# Nanobody substitutions at the surface of a cytochrome b5 heme-binding domain

The nanobody covers a surface of helices and loops on a cytochrome b5 heme-binding domain-containing protein from Eutetramitia. This surface mixes aromatic and aliphatic side chains with polar and basic ones.

Target sequence: MEQQQATDLSNQPIPDVYFTMEDLAQHKGENDLPIWIGCNGLIFQVSEEKREMYAPGAGYSVFAGTDATRALAKSSLNAEDLQPYGSLEGLTEKELKTLKQWEDFYKKRYVIVGKIKL

Starting nanobody: QVQLQESGGGLVQAGGSLRLTCALSERTASLFSLGWFRQPPGKEREFVASLILIDGSTHYTDSVKGRFTISRDNAENTLYLQMNSLKTEDTAVYYCAAARGVSVITPEEADYWGQGTQVTVSS

Structure prediction before any mutation:
Amino acid sequence: MEQQQATDLSNQPIPDVYFTMEDLAQHKGENDLPIWIGCNGLIFQVSEEKREMYAPGAGYSVFAGTDATRALAKSSLNAEDLQPYGSLEGLTEKELKTLKQWEDFYKKRYVIVGKIKL
Amino acid sequence: QVQLQESGGGLVQAGGSLRLTCALSERTASLFSLGWFRQPPGKEREFVASLILIDGSTHYTDSVKGRFTISRDNAENTLYLQMNSLKTEDTAVYYCAAARGVSVITPEEADYWGQGTQVTVSS
Repeated sequence: MEQQQATDLSNQPIPDVYFTMEDLAQHKGENDLPIWIGCNGLIFQVSEEKREMYAPGAGYSVFAGTDATRALAKSSLNAEDLQPYGSLEGLTEKELKTLKQWEDFYKKRYVIVGKIKL
Repeated sequence: QVQLQESGGGLVQAGGSLRLTCALSERTASLFSLGWFRQPPGKEREFVASLILIDGSTHYTDSVKGRFTISRDNAENTLYLQMNSLKTEDTAVYYCAAARGVSVITPEEADYWGQGTQVTVSS
């Protein structure tokens, strides 16, 4: 089965609006609120189709409602790898390439709701 | 450390089918891409198919589209390559690969490799 490509969002606008880490933390999927993931300075809203992957207790829940930049770059599900939030310090060339892959992956699939104010 | 072990290679007549299996040493880290590459006689290792674990999307090199299917069994931590309508040009050593991230289309992207399994397609 060839993969089916839904809407490709890669050319979507990037809103010039900033949200704090406290704002992100309200978007872990509790109380039917949207799930947000921070990646490389941008905030992505997880689609309803993929919501359950990031919901509390799910396999990717560590990325919900936070800046996942470093953990994604390091290919880590460990919460301690989320910090320092937003920092690229010490990442290898390969880890930076991995981070870019995740950014492009999310840009293609999820709506960008804004930027992270750190 | 992820360890990969291929099986299912062999000799098959053109037009036939073969299913390759790749056993992974640990439950799939959901932040990986998995793929199949092949090395035809006298040529460099080339991309065949990949699967992105987080959303299940797949990619194929043009010469195998419609004939090969990449898939996985999450419960058995196993990657498959179903190869139908085999041609003599498909003769190669086939390698399973895993990469951190969402792309494993070039050999340089792969972090882990299996030992390979020989597929020989006779006319």

All structures and effects described here come from computational prediction, not from measurement. Residues are numbered sequentially along each chain, not by an antibody scheme. Each design is built from, and compared with, the best so far, called the incumbent.

## 1. Design L53Y

L53Y replaces a CDR2 leucine that only grazes target Tyr60. Predicted binding is stronger, and the substitution is carried forward. Tyr53 rests against target Met53 and Tyr60, probably because its ring reaches farther. Hydrogen bonds form from the binder's Ile54 backbone to target Lys50 and from binder Ser103 to target Gln101, while binder Ser30 loses one to Tyr60.

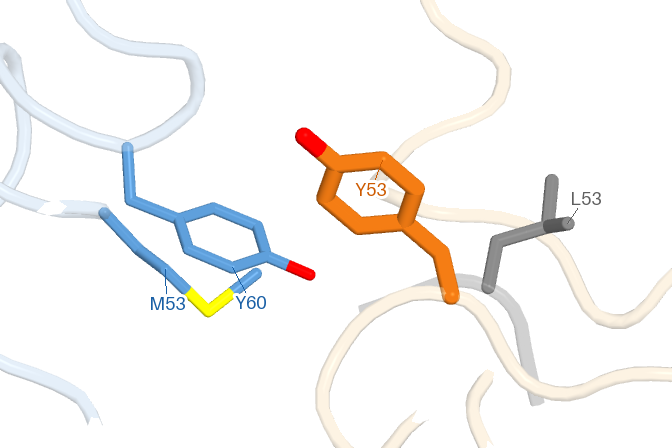
L53Y is shown with the old side chain in gray, the new one in orange, and target Met53 and Tyr60 in blue. These views use one predicted model apiece and draw its polar contacts as dashes; the text counts only contacts that most of the models share.

## 2. Design G101F

In CDR3, G101F changes a glycine lying just within reach of target Thr98, Gln101 and Trp102. Predicted binding is much weaker. The complex cannot be modelled reliably, but a plausible explanation is that the loop sits too close to the target helix to admit a ring.

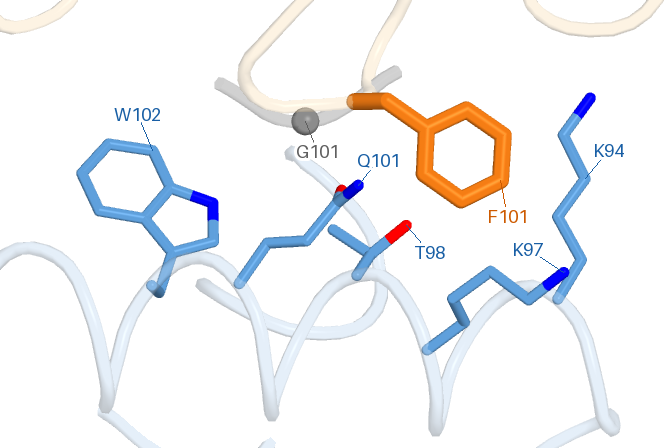
G101F is shown with target Thr98, Gln101 and Trp102.

## 3. Design S30M

S30M alters a CDR1 serine that contacts target Tyr60 and shares a backbone hydrogen bond with it. The substitution is expected to help and joins the incumbent. Met30 keeps both interactions and also reaches target Gly59, suggesting that a longer side chain covers this loop better.

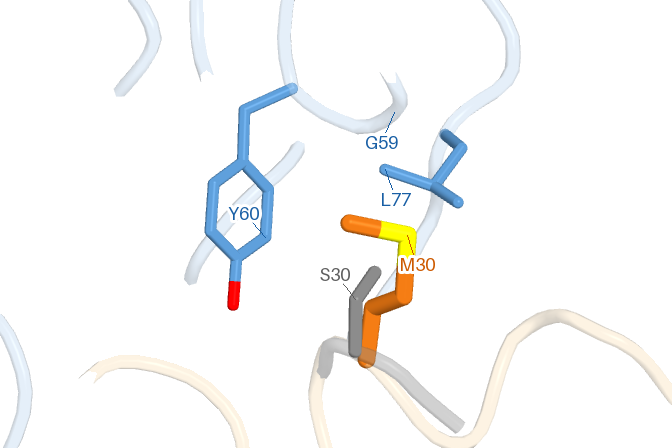
S30M appears beside target Gly59, Tyr60 and Leu77.

## 4. Design Y53L

Y53L restores leucine in place of the binder tyrosine lying against target Met53 and Tyr60. Predicted binding is sharply reduced. Leucine only skims Tyr60, and the backbone hydrogen bond from binder Ile54 to target Lys50 disappears, consistent with the ring helping to seat CDR2.

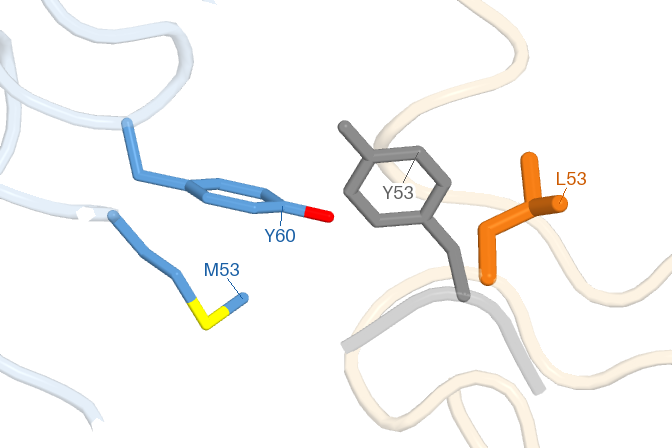
Y53L is shown with target Met53 and Tyr60.

## 5. Design L31Y and G101N

L31Y replaces the CDR1 leucine nestled among target Tyr60, Phe63, Ser75, Ser76, Leu77 and Trp102, while G101N replaces the glycine near target Thr98, Gln101 and Trp102. Together they are expected to hurt greatly. No dependable structure emerges. Either enlargement could crowd the interface, and their effects cannot be separated.

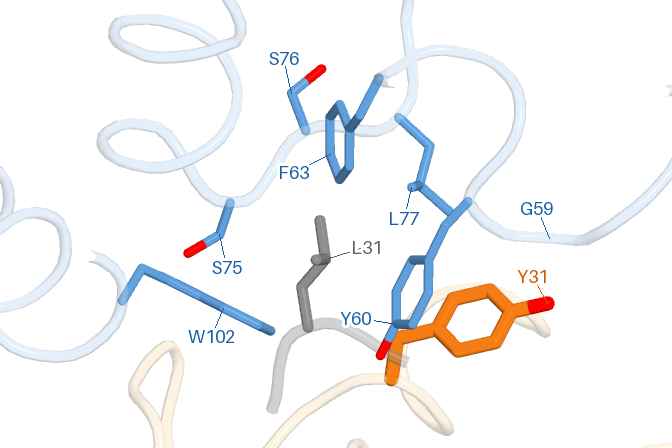
L31Y is laid onto the earlier design's pose, among target Tyr60, Phe63, Leu77 and Trp102.

## 6. Design L31F

L31F alone changes the binder leucine in that largely hydrophobic pocket. Predicted binding is far weaker. Phe31 still meets target Phe63, Ser75, Ser76 and Leu77 but loses Tyr60 and Trp102, and binder Ile54 loses its bond to target Lys50. The pocket appears to select for shape as well as hydrophobicity.

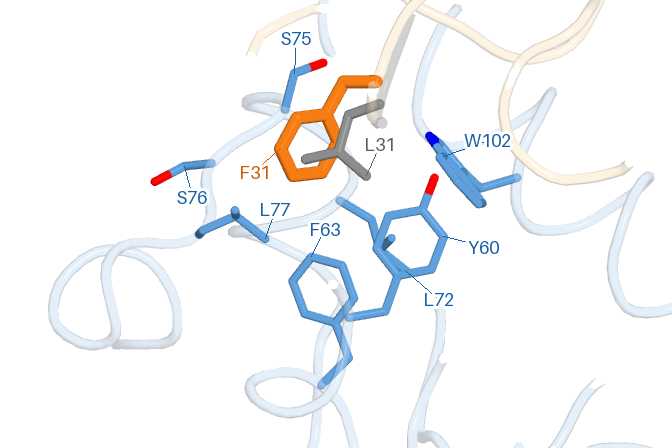
L31F is shown with target Tyr60, Phe63, Ser75, Ser76, Leu77 and Trp102.

## 7. Design L31Y and D111L

L31Y, at the same pocket, is paired with D111L, which replaces a CDR3 aspartate salt-bridged to target Lys94. Predicted binding falls steeply, and the binder's placement is uncertain. Poor fit of an aromatic ring would agree with L31F, although the lost charge may contribute.

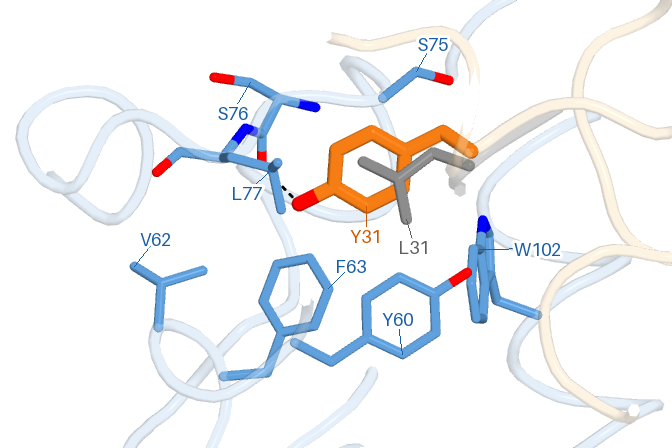
L31Y appears with target Tyr60, Phe63, Leu77 and Trp102.

## 8. Design M30V

M30V shortens the binder residue that covers target Gly59 and Tyr60. Predicted binding is essentially unchanged, so methionine stays. Val30 retains the Tyr60 contact and backbone hydrogen bond but trades Gly59 for target Leu77, which binder Thr28 now also meets. These changes may offset each other.

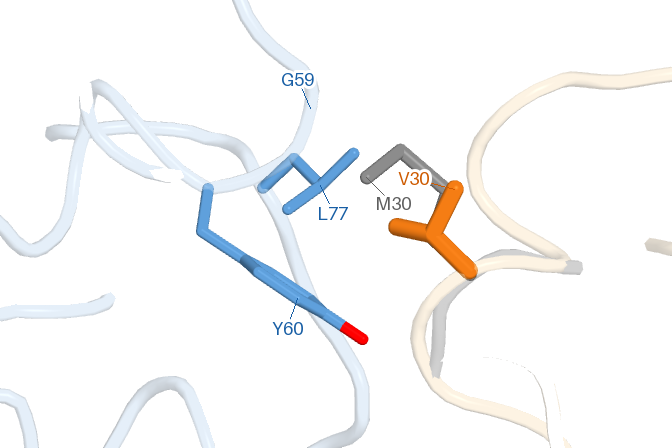
M30V is shown with target Gly59, Tyr60 and Leu77.

## 9. Design T28I

T28I replaces a CDR1 threonine in marginal contact with target Leu77. It makes little difference to predicted binding and is not retained. Ile28 finds no lasting partner, so its added hydrophobic surface probably goes unused.

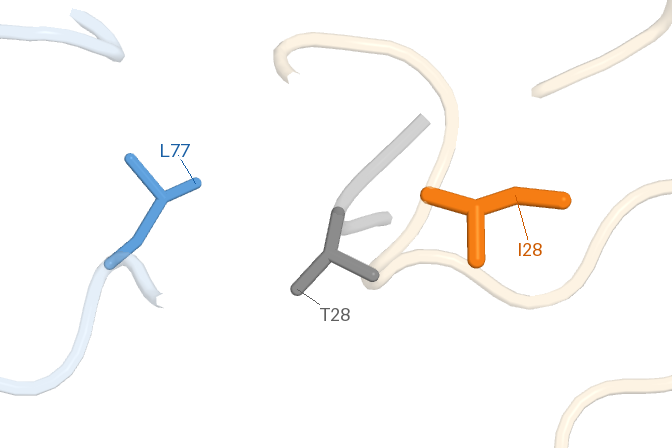
T28I is shown with target Leu77.

## 10. Design D111Y

D111Y exchanges the binder aspartate paired with target Lys94 for an uncharged ring. Predicted binding is weaker. Tyr111 makes no persistent contact, although binder Arg27 now touches target Leu77. The cost could come from the lost salt bridge, the added bulk or both.

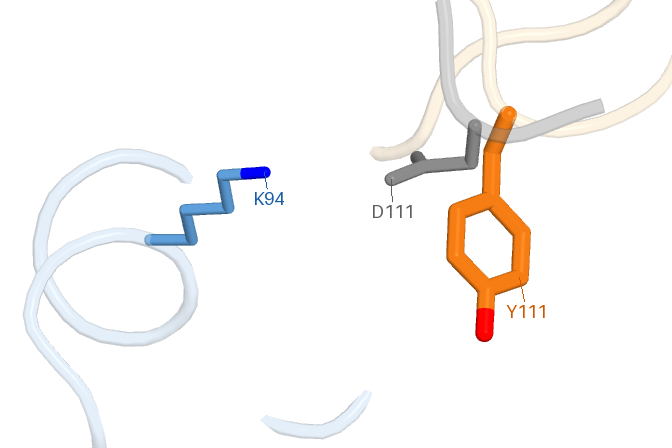
D111Y is shown with target Lys94.

## 11. Design M30R and R100G

M30R replaces the binder methionine on target Gly59 and Tyr60, and R100G removes a CDR3 side chain resting on target Ser75. Predicted binding is improved, and this design becomes the incumbent.

Arg30 keeps methionine's interactions and adds target Leu77. Gly100 only brushes target Ser75, Thr98 and Gln101, while binder Phe32 now lies against Ser75. Binder Tyr53 loses its packing with target Met53 and Tyr60, and binder Ile54 its bond to target Lys50. Broader CDR1 contact may outweigh these losses, but neither substitution can be credited alone.

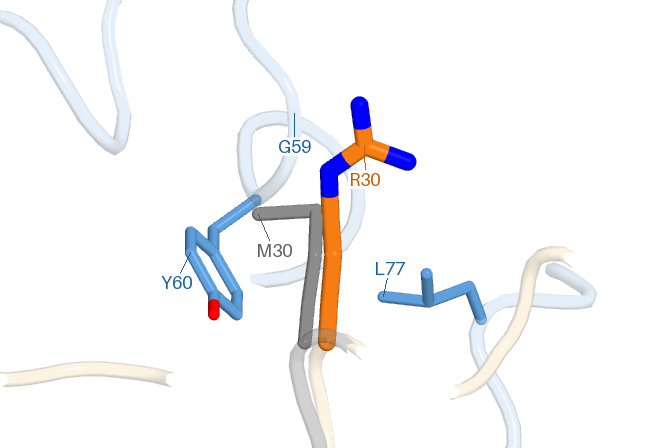
M30R appears beside target Gly59, Tyr60 and Leu77.

## 12. Design R27I and G101L

R27I changes a CDR1 arginine with no stable target contact, and G101L changes the glycine lightly touching target Ser75, Thr98, Gln101 and Trp102. Predicted binding is greatly reduced, with no trustworthy arrangement of the complex. By analogy with G101F, crowding at binder position 101 is the likelier cause, though it is not isolated here.

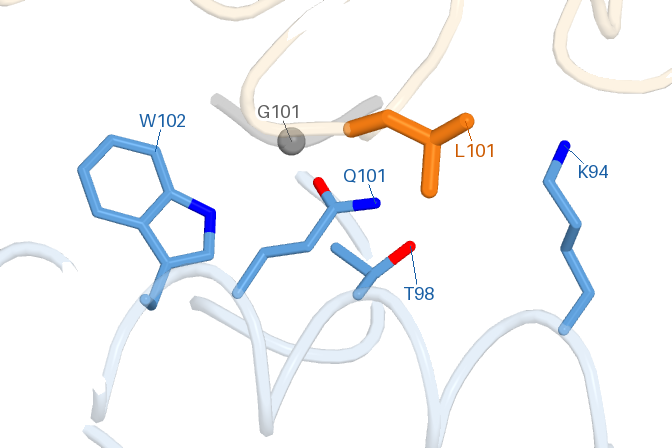
G101L is laid onto the earlier design's pose, beside target Thr98, Gln101 and Trp102.

## 13. Design F32L

F32L removes the CDR1 ring that contacts target Ser75. Much weaker binding is predicted, and the binder cannot be placed with confidence. That modest contact hardly explains the loss, so the ring may also support the loop's shape.

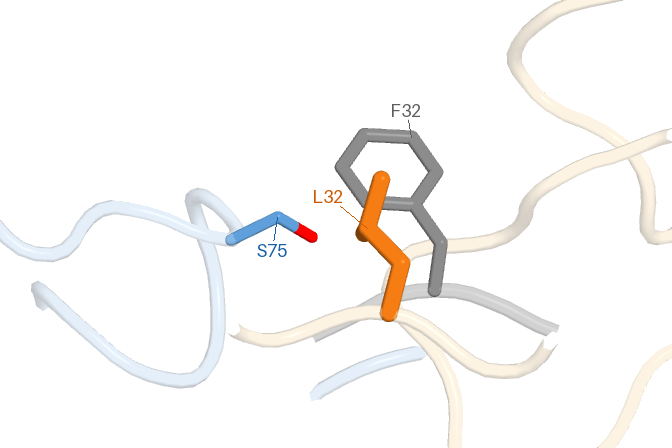
F32L is shown with target Ser75.

## 14. Design R30D

R30D reverses the charge of the binder residue spanning target Gly59, Tyr60 and Leu77. The substitution is expected to hurt severely. Asp30 scarcely reaches Tyr60, and binder Ser103 lets go of target Gln101, although backbone hydrogen bonds appear from binder Ile54 to target Lys50 and from binder Ala110 to target Lys94. Since valine is tolerated, a carboxylate beside nonpolar surface seems a likelier problem than short length.

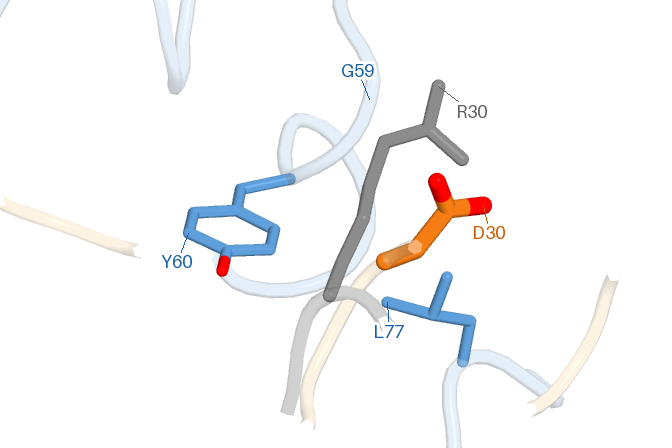
R30D is shown with target Gly59, Tyr60 and Leu77.

## 15. Design S103R

S103R replaces a CDR3 serine that touches target Gln101 and hydrogen-bonds to it through backbone and side chain. Predicted binding stays about level, and serine is kept. Arg103 holds the contact without the bonds, and binder Glu109 loses its salt bridge to target Lys97. The contacts do not explain why these losses cost so little.

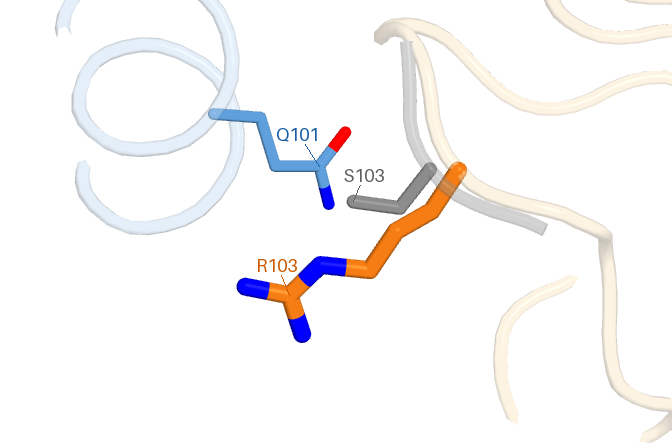
S103R appears beside target Gln101.

## 16. Design G101T and V102L

G101T alters the binder glycine skirting target Ser75, Thr98, Gln101 and Trp102. V102L enlarges its neighbor, which lies on target Gln101, Trp102 and Phe105 and shares a backbone hydrogen bond with Gln101. Predicted binding is reduced.

Leu102 preserves valine's interactions, and Thr101 gains a hydrogen bond to target Gln101. However, binder Ser103 loses its packing and backbone bond there, and binder Ile54 leaves target Met53. Extra volume from either substitution may displace neighboring contacts.

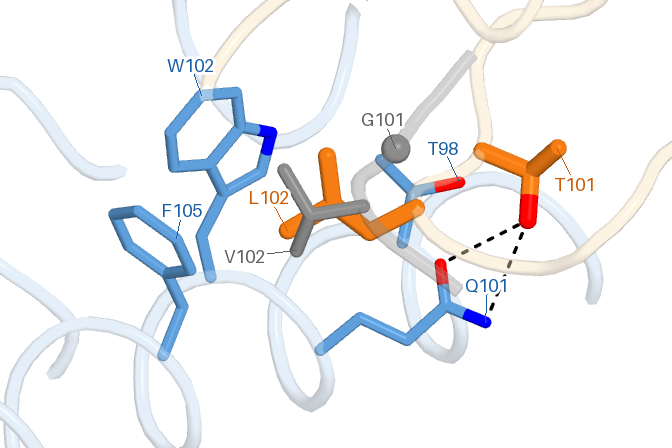
G101T and V102L are shown with target Thr98, Gln101, Trp102 and Phe105.

## 17. Design D111S

D111S puts a small polar residue in place of the binder aspartate bridged to target Lys94. Predicted binding is about the same, and the incumbent stands. Ser111 makes only glancing contact with Lys94. The salt bridge thus seems dispensable in this incumbent, which suggests that the earlier tyrosine's cost involves its bulk.

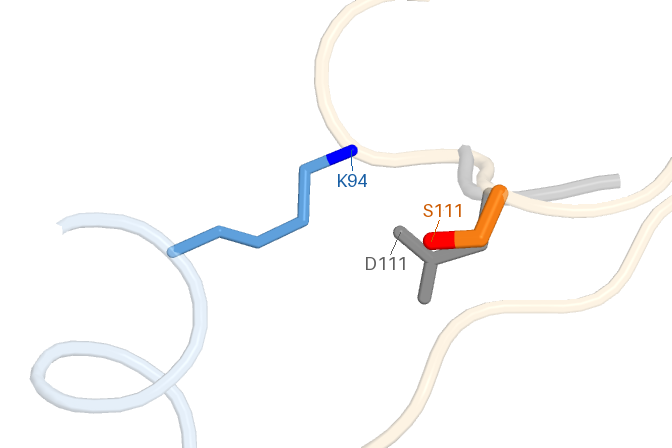
D111S is shown with target Lys94.

## What the target wants from a binder

The best overall is design 11, which carries S30R, L53Y and R100G relative to the start and has much stronger predicted binding.

Final nanobody: QVQLQESGGGLVQAGGSLRLTCALSERTARLFSLGWFRQPPGKEREFVASLIYIDGSTHYTDSVKGRFTISRDNAENTLYLQMNSLKTEDTAVYYCAAAGGVSVITPEEADYWGQGTQVTVSS

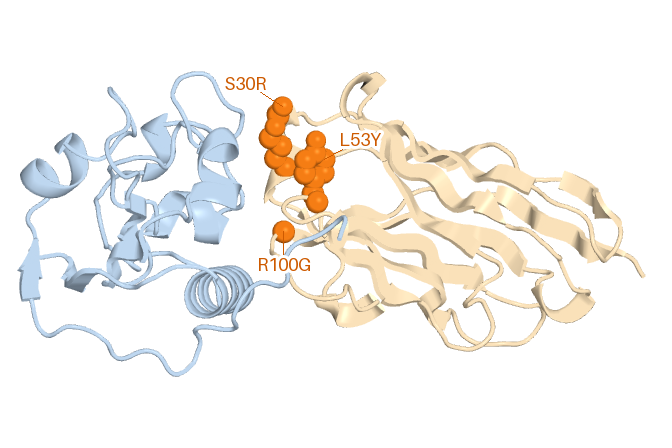
The final complex is shown with the target in pale blue, the binder in pale orange, and side chains that differ from the start as orange spheres.

The predictions favor aliphatic side chains fitted to the target's aromatic surface. Binder Leu31 occupies the pocket bounded by target Tyr60, Phe63, Leu77 and Trp102. Binder Ile54 and Val102 cover target Trp102 and Phe105, though neither is varied alone. In CDR1, the predictions also favor Phe32 and a residue at position 30 that can lie along the target's Tyr60 loop, such as methionine, valine or, together with Gly100, arginine. Tyrosine is preferred to leucine at binder position 53, although its packing is absent from the final complex.

Binder Asp55, Glu109 and Asp111 pair with target Arg109, Lys97 and Lys94, respectively, but either of the last two bridges can be lost at little predicted cost. The predictions favor keeping glycine at binder position 101 and avoiding aromatic rings at 31, aspartate at 30, leucine at 32 and tyrosine at 111.